User: The target is 4-hydroxy-4-methyl-2-oxoglutarate aldolase: MTVSTADLWDERGPELESIALNFGDFGAKDSFSGPARTVRCYQDNALAKSTLSQPSDGAVLIIDGGGSIATALMGDMIAELAVSNGWAGVVINGAVRDRVALSSMGLGIKALASNPRKSAKTGEGELDVTLEIGGATIRPGAMVFADPDGVVVEK
The starting design is a 70-residue minibinder: NEAAKIIVKLFLRYMAKLEKEEPEEYENYKESVAKNKAILAKLDKGEELTEEDEAEIAYAQLVLLNSDDD

A model of the two together, with the target as the first chain:
């Protein structure tokens, strides 16, 4: 990505929203972009797992885990599938596990923390819904831009 | 096919874990393990996959999806 999110904001700020969360970068790519797909869930990663296991066209999956870092929503197996399926990245309002393995993957990974504890897999949650996280509204299909400064999305 | 190779490798990794931790359940997958090992060998050599191979890979992906693995 040749344009930083700070520069993008200076040029297009009225068209963008910033996700005001304290993200870390857990993948090998600290800059990534693509159209949004969304999942809402709470300490349950079945929908995120099934979604990332399907092909994408360079999309970014936004996972709203409600801010819970008590259980991880993604580990190395799911991330490997995401890479193989062409996902550009994942932005997680929640935690990941297997952070050493994740750090070498060709995937953008924004998350709040790491935790070795697994989430449930009941399938509760919602796929491709509008999310409200960090003061931003994220609609499915909206372009997402991420770099070391943070994450911005098109209105 | 790179995506197929990743699925097969992840499946075999999961099965190695299952063999150690839940050997009674592992017995249900021994045929699929053997088939996926053969498929991996084909993929390493660049050989063409059959329709039966593709069906076996699809089964492996369903097992991974339904597993508790992350």
């Amino acid at each position: 990505m040749t344009v930083s999110t700070a520069d993008l904001w200076d040029e297009r700020g009225p068209e963008l929203e910033s996700i005001a969360l304290n993200f870390g970068d857990f993948g090998a790519k600290d800059s990534f972009s693509g159209p949004a797909r969304t999942v809402r869930c709470y300490q349950d990663n079945a929908l995120a797992k099934s979604t990332l296991s399907q092909p994408s066209d360079g999309a970014v999956l936004i996972i709203d885990g409600g801010g819970s870092i008590a259980t991880a929503l993604m580990g190395d197996m799911i991330a490997e599938l995401a890479v193989s399926n062409g996902w550009a990245g994942v932005v997680i309002n929640g935690a990941v596990r297997d952070r050493v393995a994740l750090s070498s993957m060709g995937l953008g990974i924004k998350a709040l923390a790491s935790n070795p504890r697994k989430s449930a897999k009941t399938g509760e949650g919602e796929l491709d819904v509008t999310l409200e996280i960090g003061g931003a509204t994220i609609r499915p299909g909206a372009m997402v831009f991420a770099d070391p400064d943070g994450v911005v999305v098109e209105k | 096919n790179e995506a197929a190779k990743i699925i097969v490798k992840l499946f075999l990794r999961y099965m190695a874990k299952l063999e150690k931790e839940e050997p009674e359940e592992y017995e249900n997958y021994k045929e699929s393990v053997a088939k996926n090992k053969a498929i991996l060998a084909k993929l390493d050599k660049g050989e063409e996959l059959t329709e039966e191979d593709e069906a076996e890979i699809a089964y492996a992906q369903l097992v991974l999806l339904n597993s508790d693995d992350d």
Where does it sit?

Expert: Its first and third helices meet a helical surface of the target, where nonpolar Met77 and Leu81 lie among Lys49, Asp76, Glu80 and Ser84. Its tail reaches target loops carrying Asn45, Gly75, Arg97, Lys118 and Lys121. All structures and outcomes here are computed, not measured. Each design is made from, and compared with, the best so far, called the template.

User: What do Ile7Glu and Asp69Gly do?

Expert: They give a predicted loss. Glu7, in the first helix, rests against target Ser84, but Gly69 in the tail has no side chain to cover target Met77, which may be the cost.

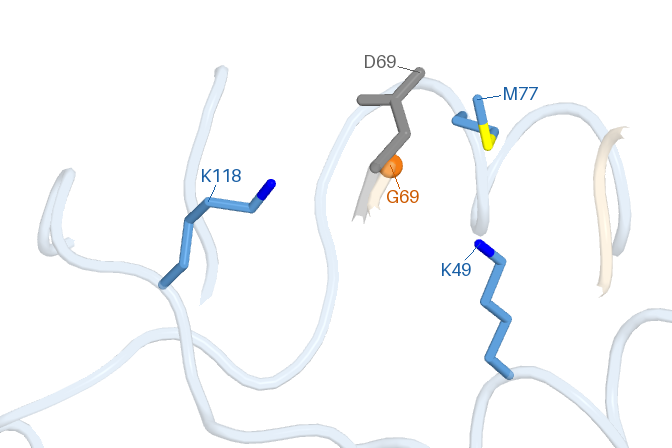
Asp69Gly near Lys49, Met77 and Lys118, with the old side chain gray, the new residue orange and the target's residues blue. Only one of the repeated predictions is pictured each time, with dashes for its possible hydrogen bonds; the text follows the consensus of the predictions, so the two can differ.

User: And Val8Ile with Asp69Glu?

Expert: This pair is predicted to improve binding and becomes the template. Neither residue at position 8 steadily touches the target, and Glu69 keeps the aspartate's contacts. The benefit may be indirect, as binder Leu64 now meets target Met77 and binder Asp70 meets target Arg97.

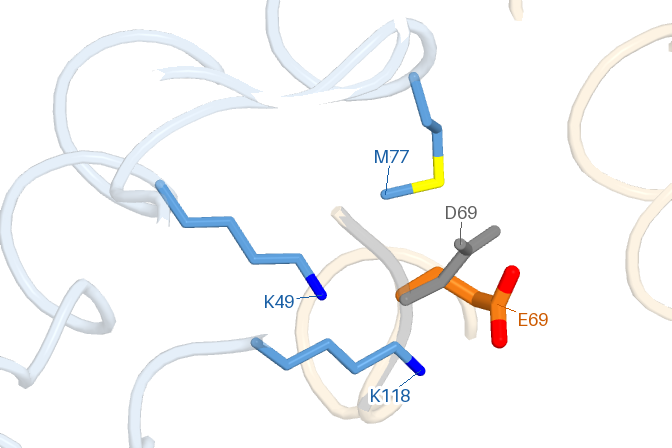
Asp69Glu beside target Lys49, Met77 and Lys118.

User: What about Ile7Glu with Asp68Asn?

Expert: Predicted binding is about the same, so the template stays. Glu7 only grazes the target. Asn68 gives up salt bridges to target Lys118 and Lys121, but keeps its backbone hydrogen bonds and adds a side-chain one to Lys121, which may compensate.

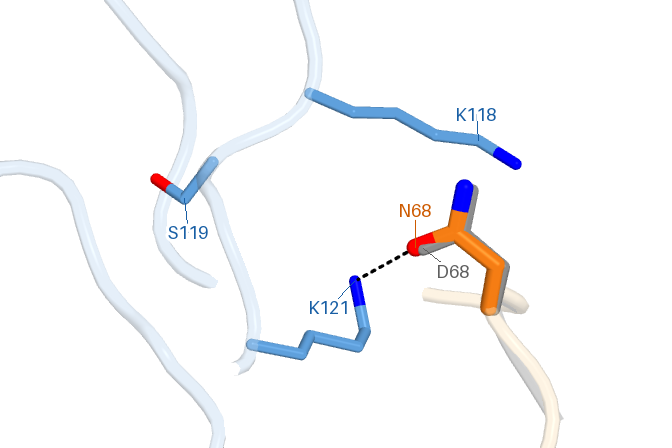
Asp68Asn with target Lys118, Ser119 and Lys121.

User: How do Ile6Lys and Asp68Tyr fare?

Expert: They bring a large predicted loss. In the first helix, Lys6 merely brushes target Glu80 and Ser84, where isoleucine packs. Tyr68 lies against target Lys118 and Lys121 but cannot pair with their charges. Either change could be responsible.

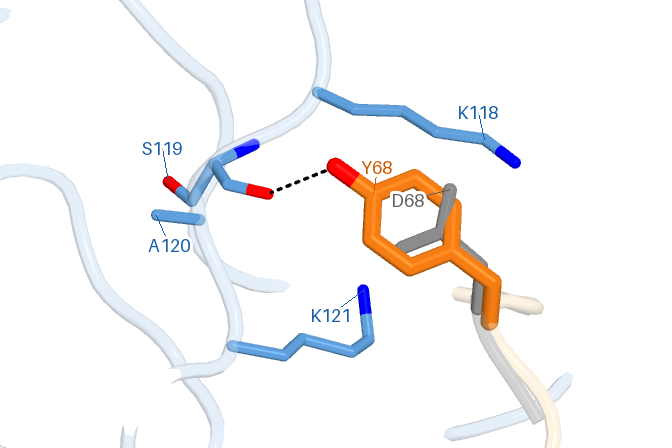
Asp68Tyr alongside target Lys118 and Lys121.

User: Ser67Trp and Asp70Glu?

Expert: These tail substitutions are computed to be strongly unfavorable. Trp67 reaches target Met77 but forfeits serine's side-chain hydrogen bond to target Lys49. The longer Glu70 keeps the salt bridge to target Lys121 yet loses its backbone bond with Met77. New contacts form too, but apparently cannot offset a disturbed tail.

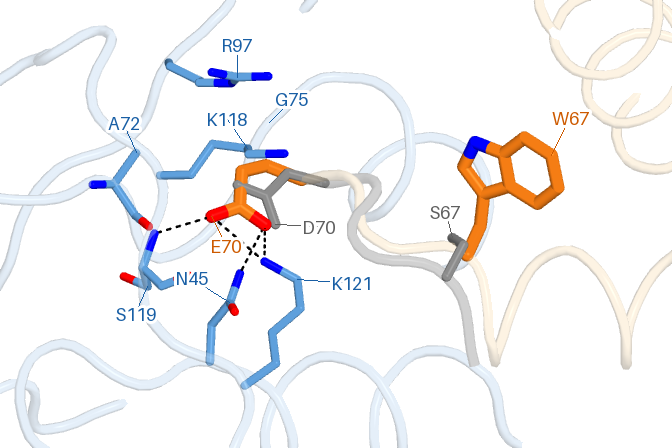
Asp70Glu and Ser67Trp, with target Asn45, Gly75, Arg97 and Lys121.

User: What happens with Leu10Arg and Ser67Asp?

Expert: The design is predicted to bind far more weakly. It cannot be placed reliably, so its contacts are unknown. In the template, Leu10 of the first helix covers target Met77, Glu80 and Leu81, a largely nonpolar patch that may resist a charge, though Asp67 could also matter.

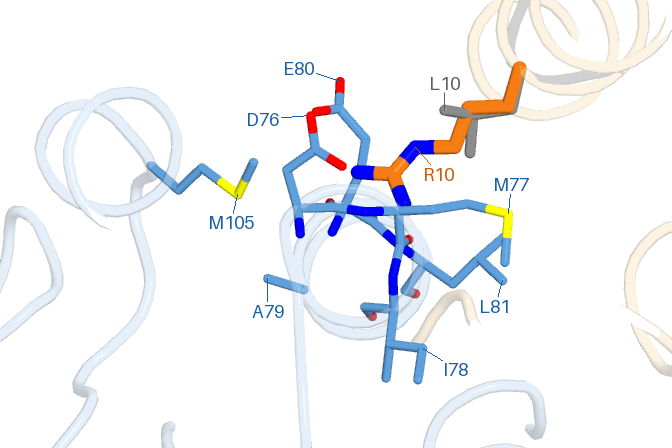
Leu10Arg laid onto the template's pose, near target Met77, Glu80 and Leu81.

User: And Arg13Met alone?

Expert: It is predicted to impair binding. Arg13, in the first helix, forms a salt bridge with target Asp76, whereas neutral methionine finds no lasting contact. Binder Glu69 also slips off target Met77. The charge pair seems to matter.

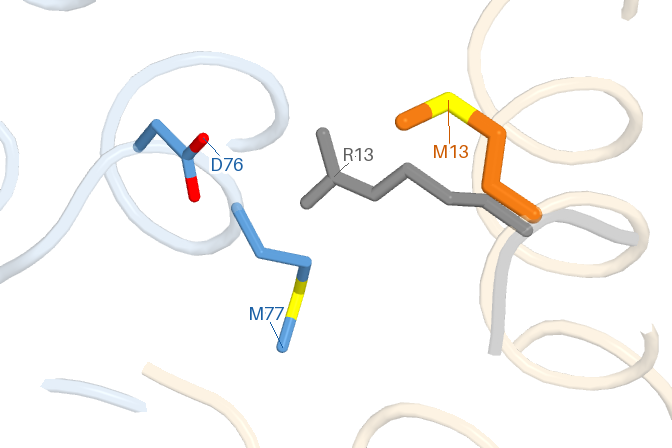
Arg13Met near target Asp76 and Met77.

User: What about Arg13Lys with Lys17Arg?

Expert: The swap is computed to be unfavorable. Lys13 keeps the charge but scarcely reaches target Asp76, suggesting that arginine's length or forked tip is needed. A helical turn along, Arg17 no longer sits near the like charge of target Lys118, but any relief appears insufficient.

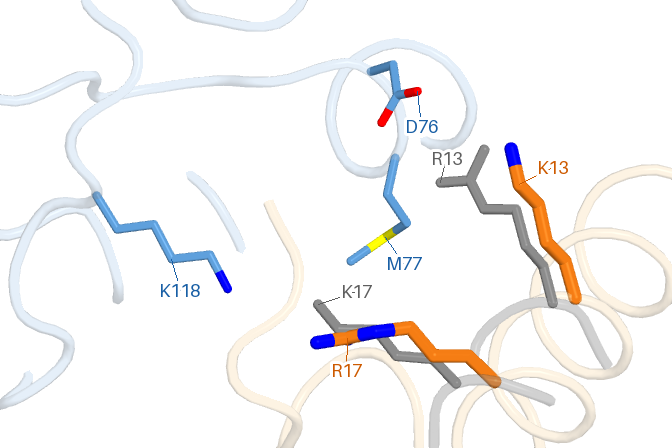
Arg13Lys and Lys17Arg, with target Asp76, Met77 and Lys118.

User: And Lys17Trp with Ser67Tyr?

Expert: The predicted loss is large. No dependable binding arrangement emerges, so contacts cannot explain it. Every replacement of Ser67 so far fares very poorly, hinting that a small hydrogen-bonding residue suits the space beside target Lys49, though each comes with a second substitution.

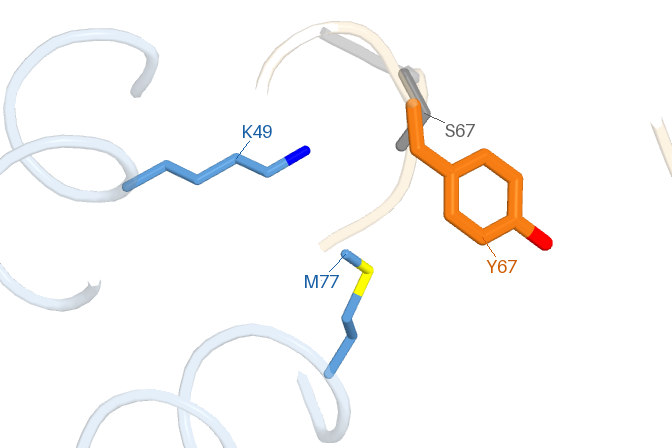
Ser67Tyr near target Lys49 and Met77.

User: What does Gln61Leu do?

Expert: It yields a predicted gain and joins the template. This third-helix position trades a hydrogen bond to the backbone of target Ser53 for packing against target Leu81. Burying nonpolar surface is probably worth more here than a bond that water can also supply.

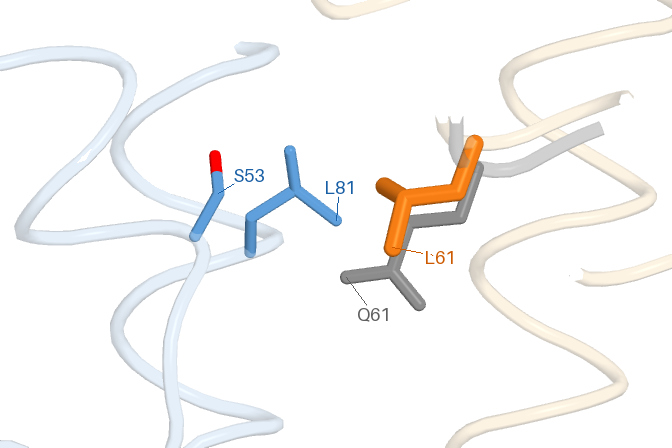
Gln61Leu with target Ser53 and Leu81.

User: Ile6Arg together with Leu62Ile?

Expert: That design is predicted to bind more weakly. Arg6 gains a salt bridge to target Glu80 and a hydrogen bond to target Ser84, while position 62 stays off the interface. However, binder Leu64 and Glu69 leave target Met77, and binder Ser67 loses its side-chain bond to target Lys49, perhaps outweighing those additions.

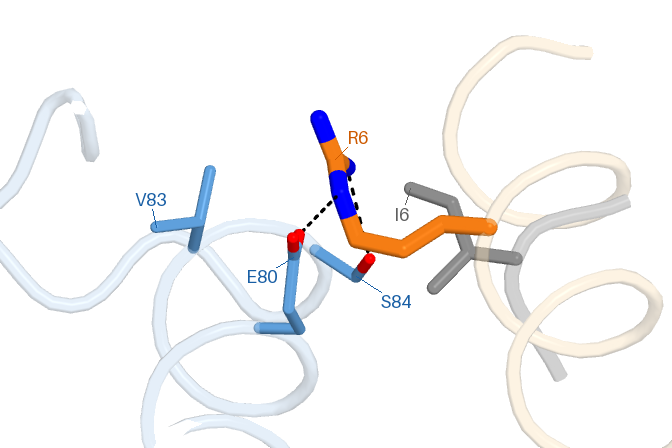
Ile6Arg beside target Glu80, Val83 and Ser84.

User: How about Ile6Val and Leu65Val?

Expert: The pair is computed to be favorable, and both enter the template. Val6 still rests on target Glu80 and Ser84. In the third helix, Val65 keeps the backbone bond to target Lys49 while its packing moves from Lys49 to neighboring Ser50. Smaller side chains may fit more easily, but neither can be credited alone.

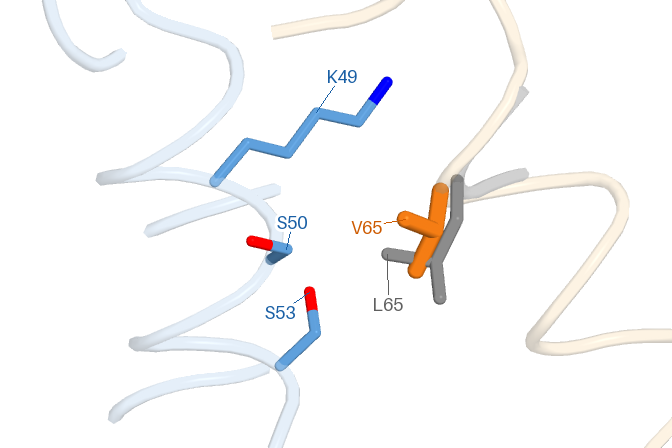
Leu65Val with target Lys49, Ser50 and Ser53.

User: What does Asp70Ile do?

Expert: It is predicted to impair binding. At the tail's tip, isoleucine keeps the backbone bonds and touches target Ala72, Met74 and Ile78, but loses the hydrogen bond to target Asn45 and the salt bridge to target Lys121. Binder Asp68 also loses its salt bridge to target Lys118. Nonpolar packing seems a poor exchange for this polar network.

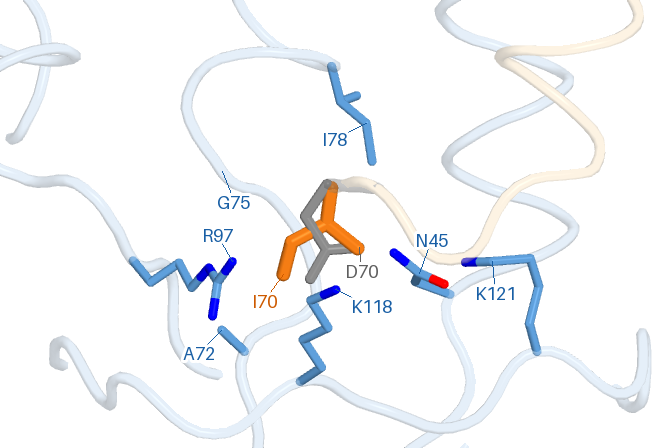
Asp70Ile among target Asn45, Ala72, Ile78, Arg97 and Lys121.

User: And Leu64Glu with Asp70Asn?

Expert: A large predicted loss follows. Glu64, in the third helix, no longer covers target Met77 and brings a charge toward a nonpolar patch. Asn70 hydrogen-bonds to target Asn45 and Lys121, but the salt bridge is gone. Both changes may contribute.

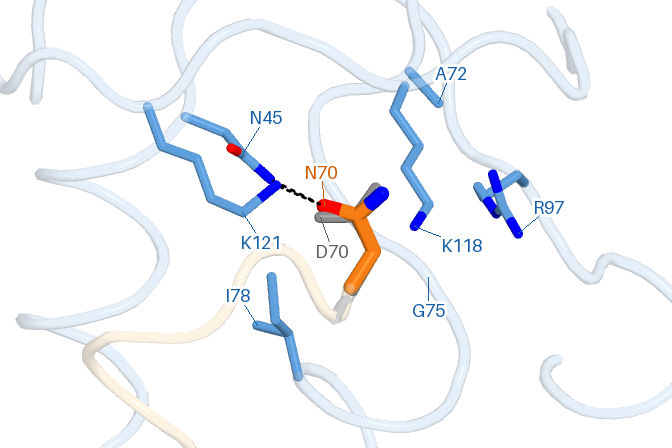
Asp70Asn with target Asn45, Gly75, Arg97 and Lys121.

User: How does Leu64Phe fare?

Expert: Computed binding is essentially unchanged, so the template keeps leucine. The ring stays on target Met77 and also lies against target Lys49 and Leu81, while binder Leu10 loses touch with target Glu80. There seems to be room for a larger nonpolar residue, but no clear reward.

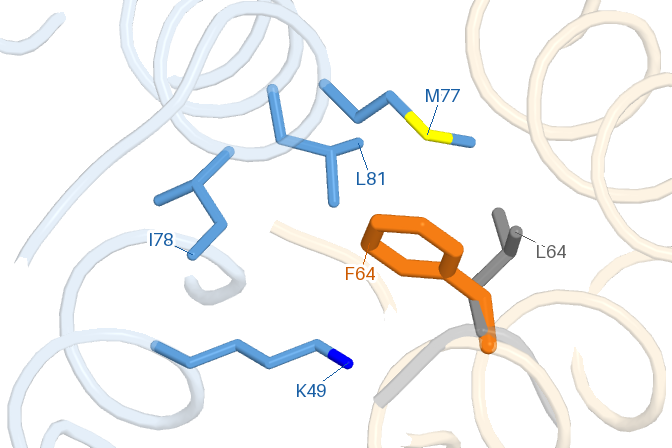
Leu64Phe beside target Lys49, Met77, Ile78 and Leu81.

User: What about Arg13Phe and Val65Glu?

Expert: This design is predicted to bind far more weakly. Phe13 cannot form the salt bridge to target Asp76. Glu65 touches target Ser50 and Ser53 but loses the backbone bond to target Lys49, and binder Leu61 comes off target Leu81. The result fits the other losses at position 13, though Glu65 may share the blame.

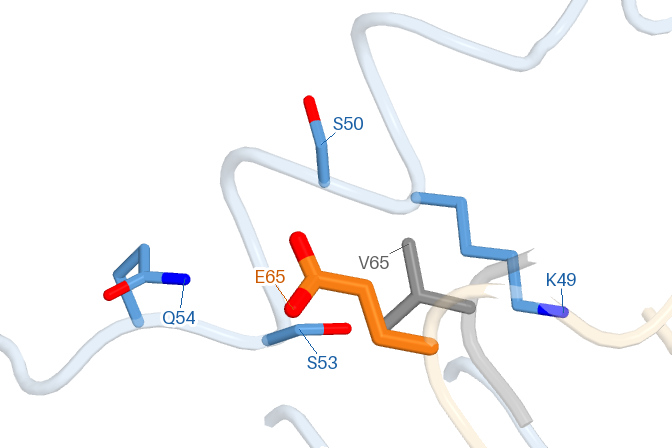
Val65Glu near target Lys49, Ser50, Ser53 and Gln54.

User: Which design is best overall?

Expert: It carries Ile6Val, Val8Ile, Gln61Leu, Leu65Val and Asp69Glu. Its interface is modelled with confidence, and it is predicted to bind far more tightly than the start. Its sequence is: NEAAKVIIKLFLRYMAKLEKEEPEEYENYKESVAKNKAILAKLDKGEELTEEDEAEIAYALLVLVNSDED

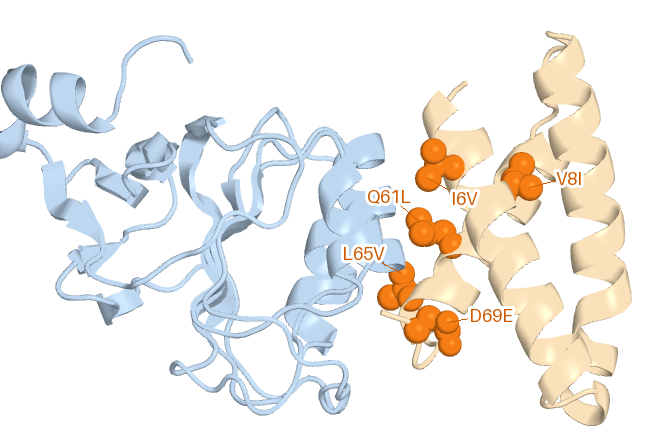
The final complex, with the target pale blue, the binder pale orange and side chains that differ from the start as orange spheres.

User: What does this target want from a binder?

Expert: The predictions favor nonpolar side chains at binder positions 10, 61 and 64, covering target Met77 and Leu81, flanked by compact valines at 6 and 65. They prefer arginine at 13, paired with target Asp76. In the tail, they favor Ser67 bonded to target Lys49, Glu69 against target Met77, and Asp70 engaging target Asn45 and Lys121. Position 68 seems to accept aspartate or asparagine beside the target's lysines.

They argue most directly against replacing Arg13 or making position 70 nonpolar. Less certainly, since the evidence comes from paired substitutions, they disfavor charges at 6, 10, 64 and 65, aromatic rings at 67 and 68, and glycine at 69.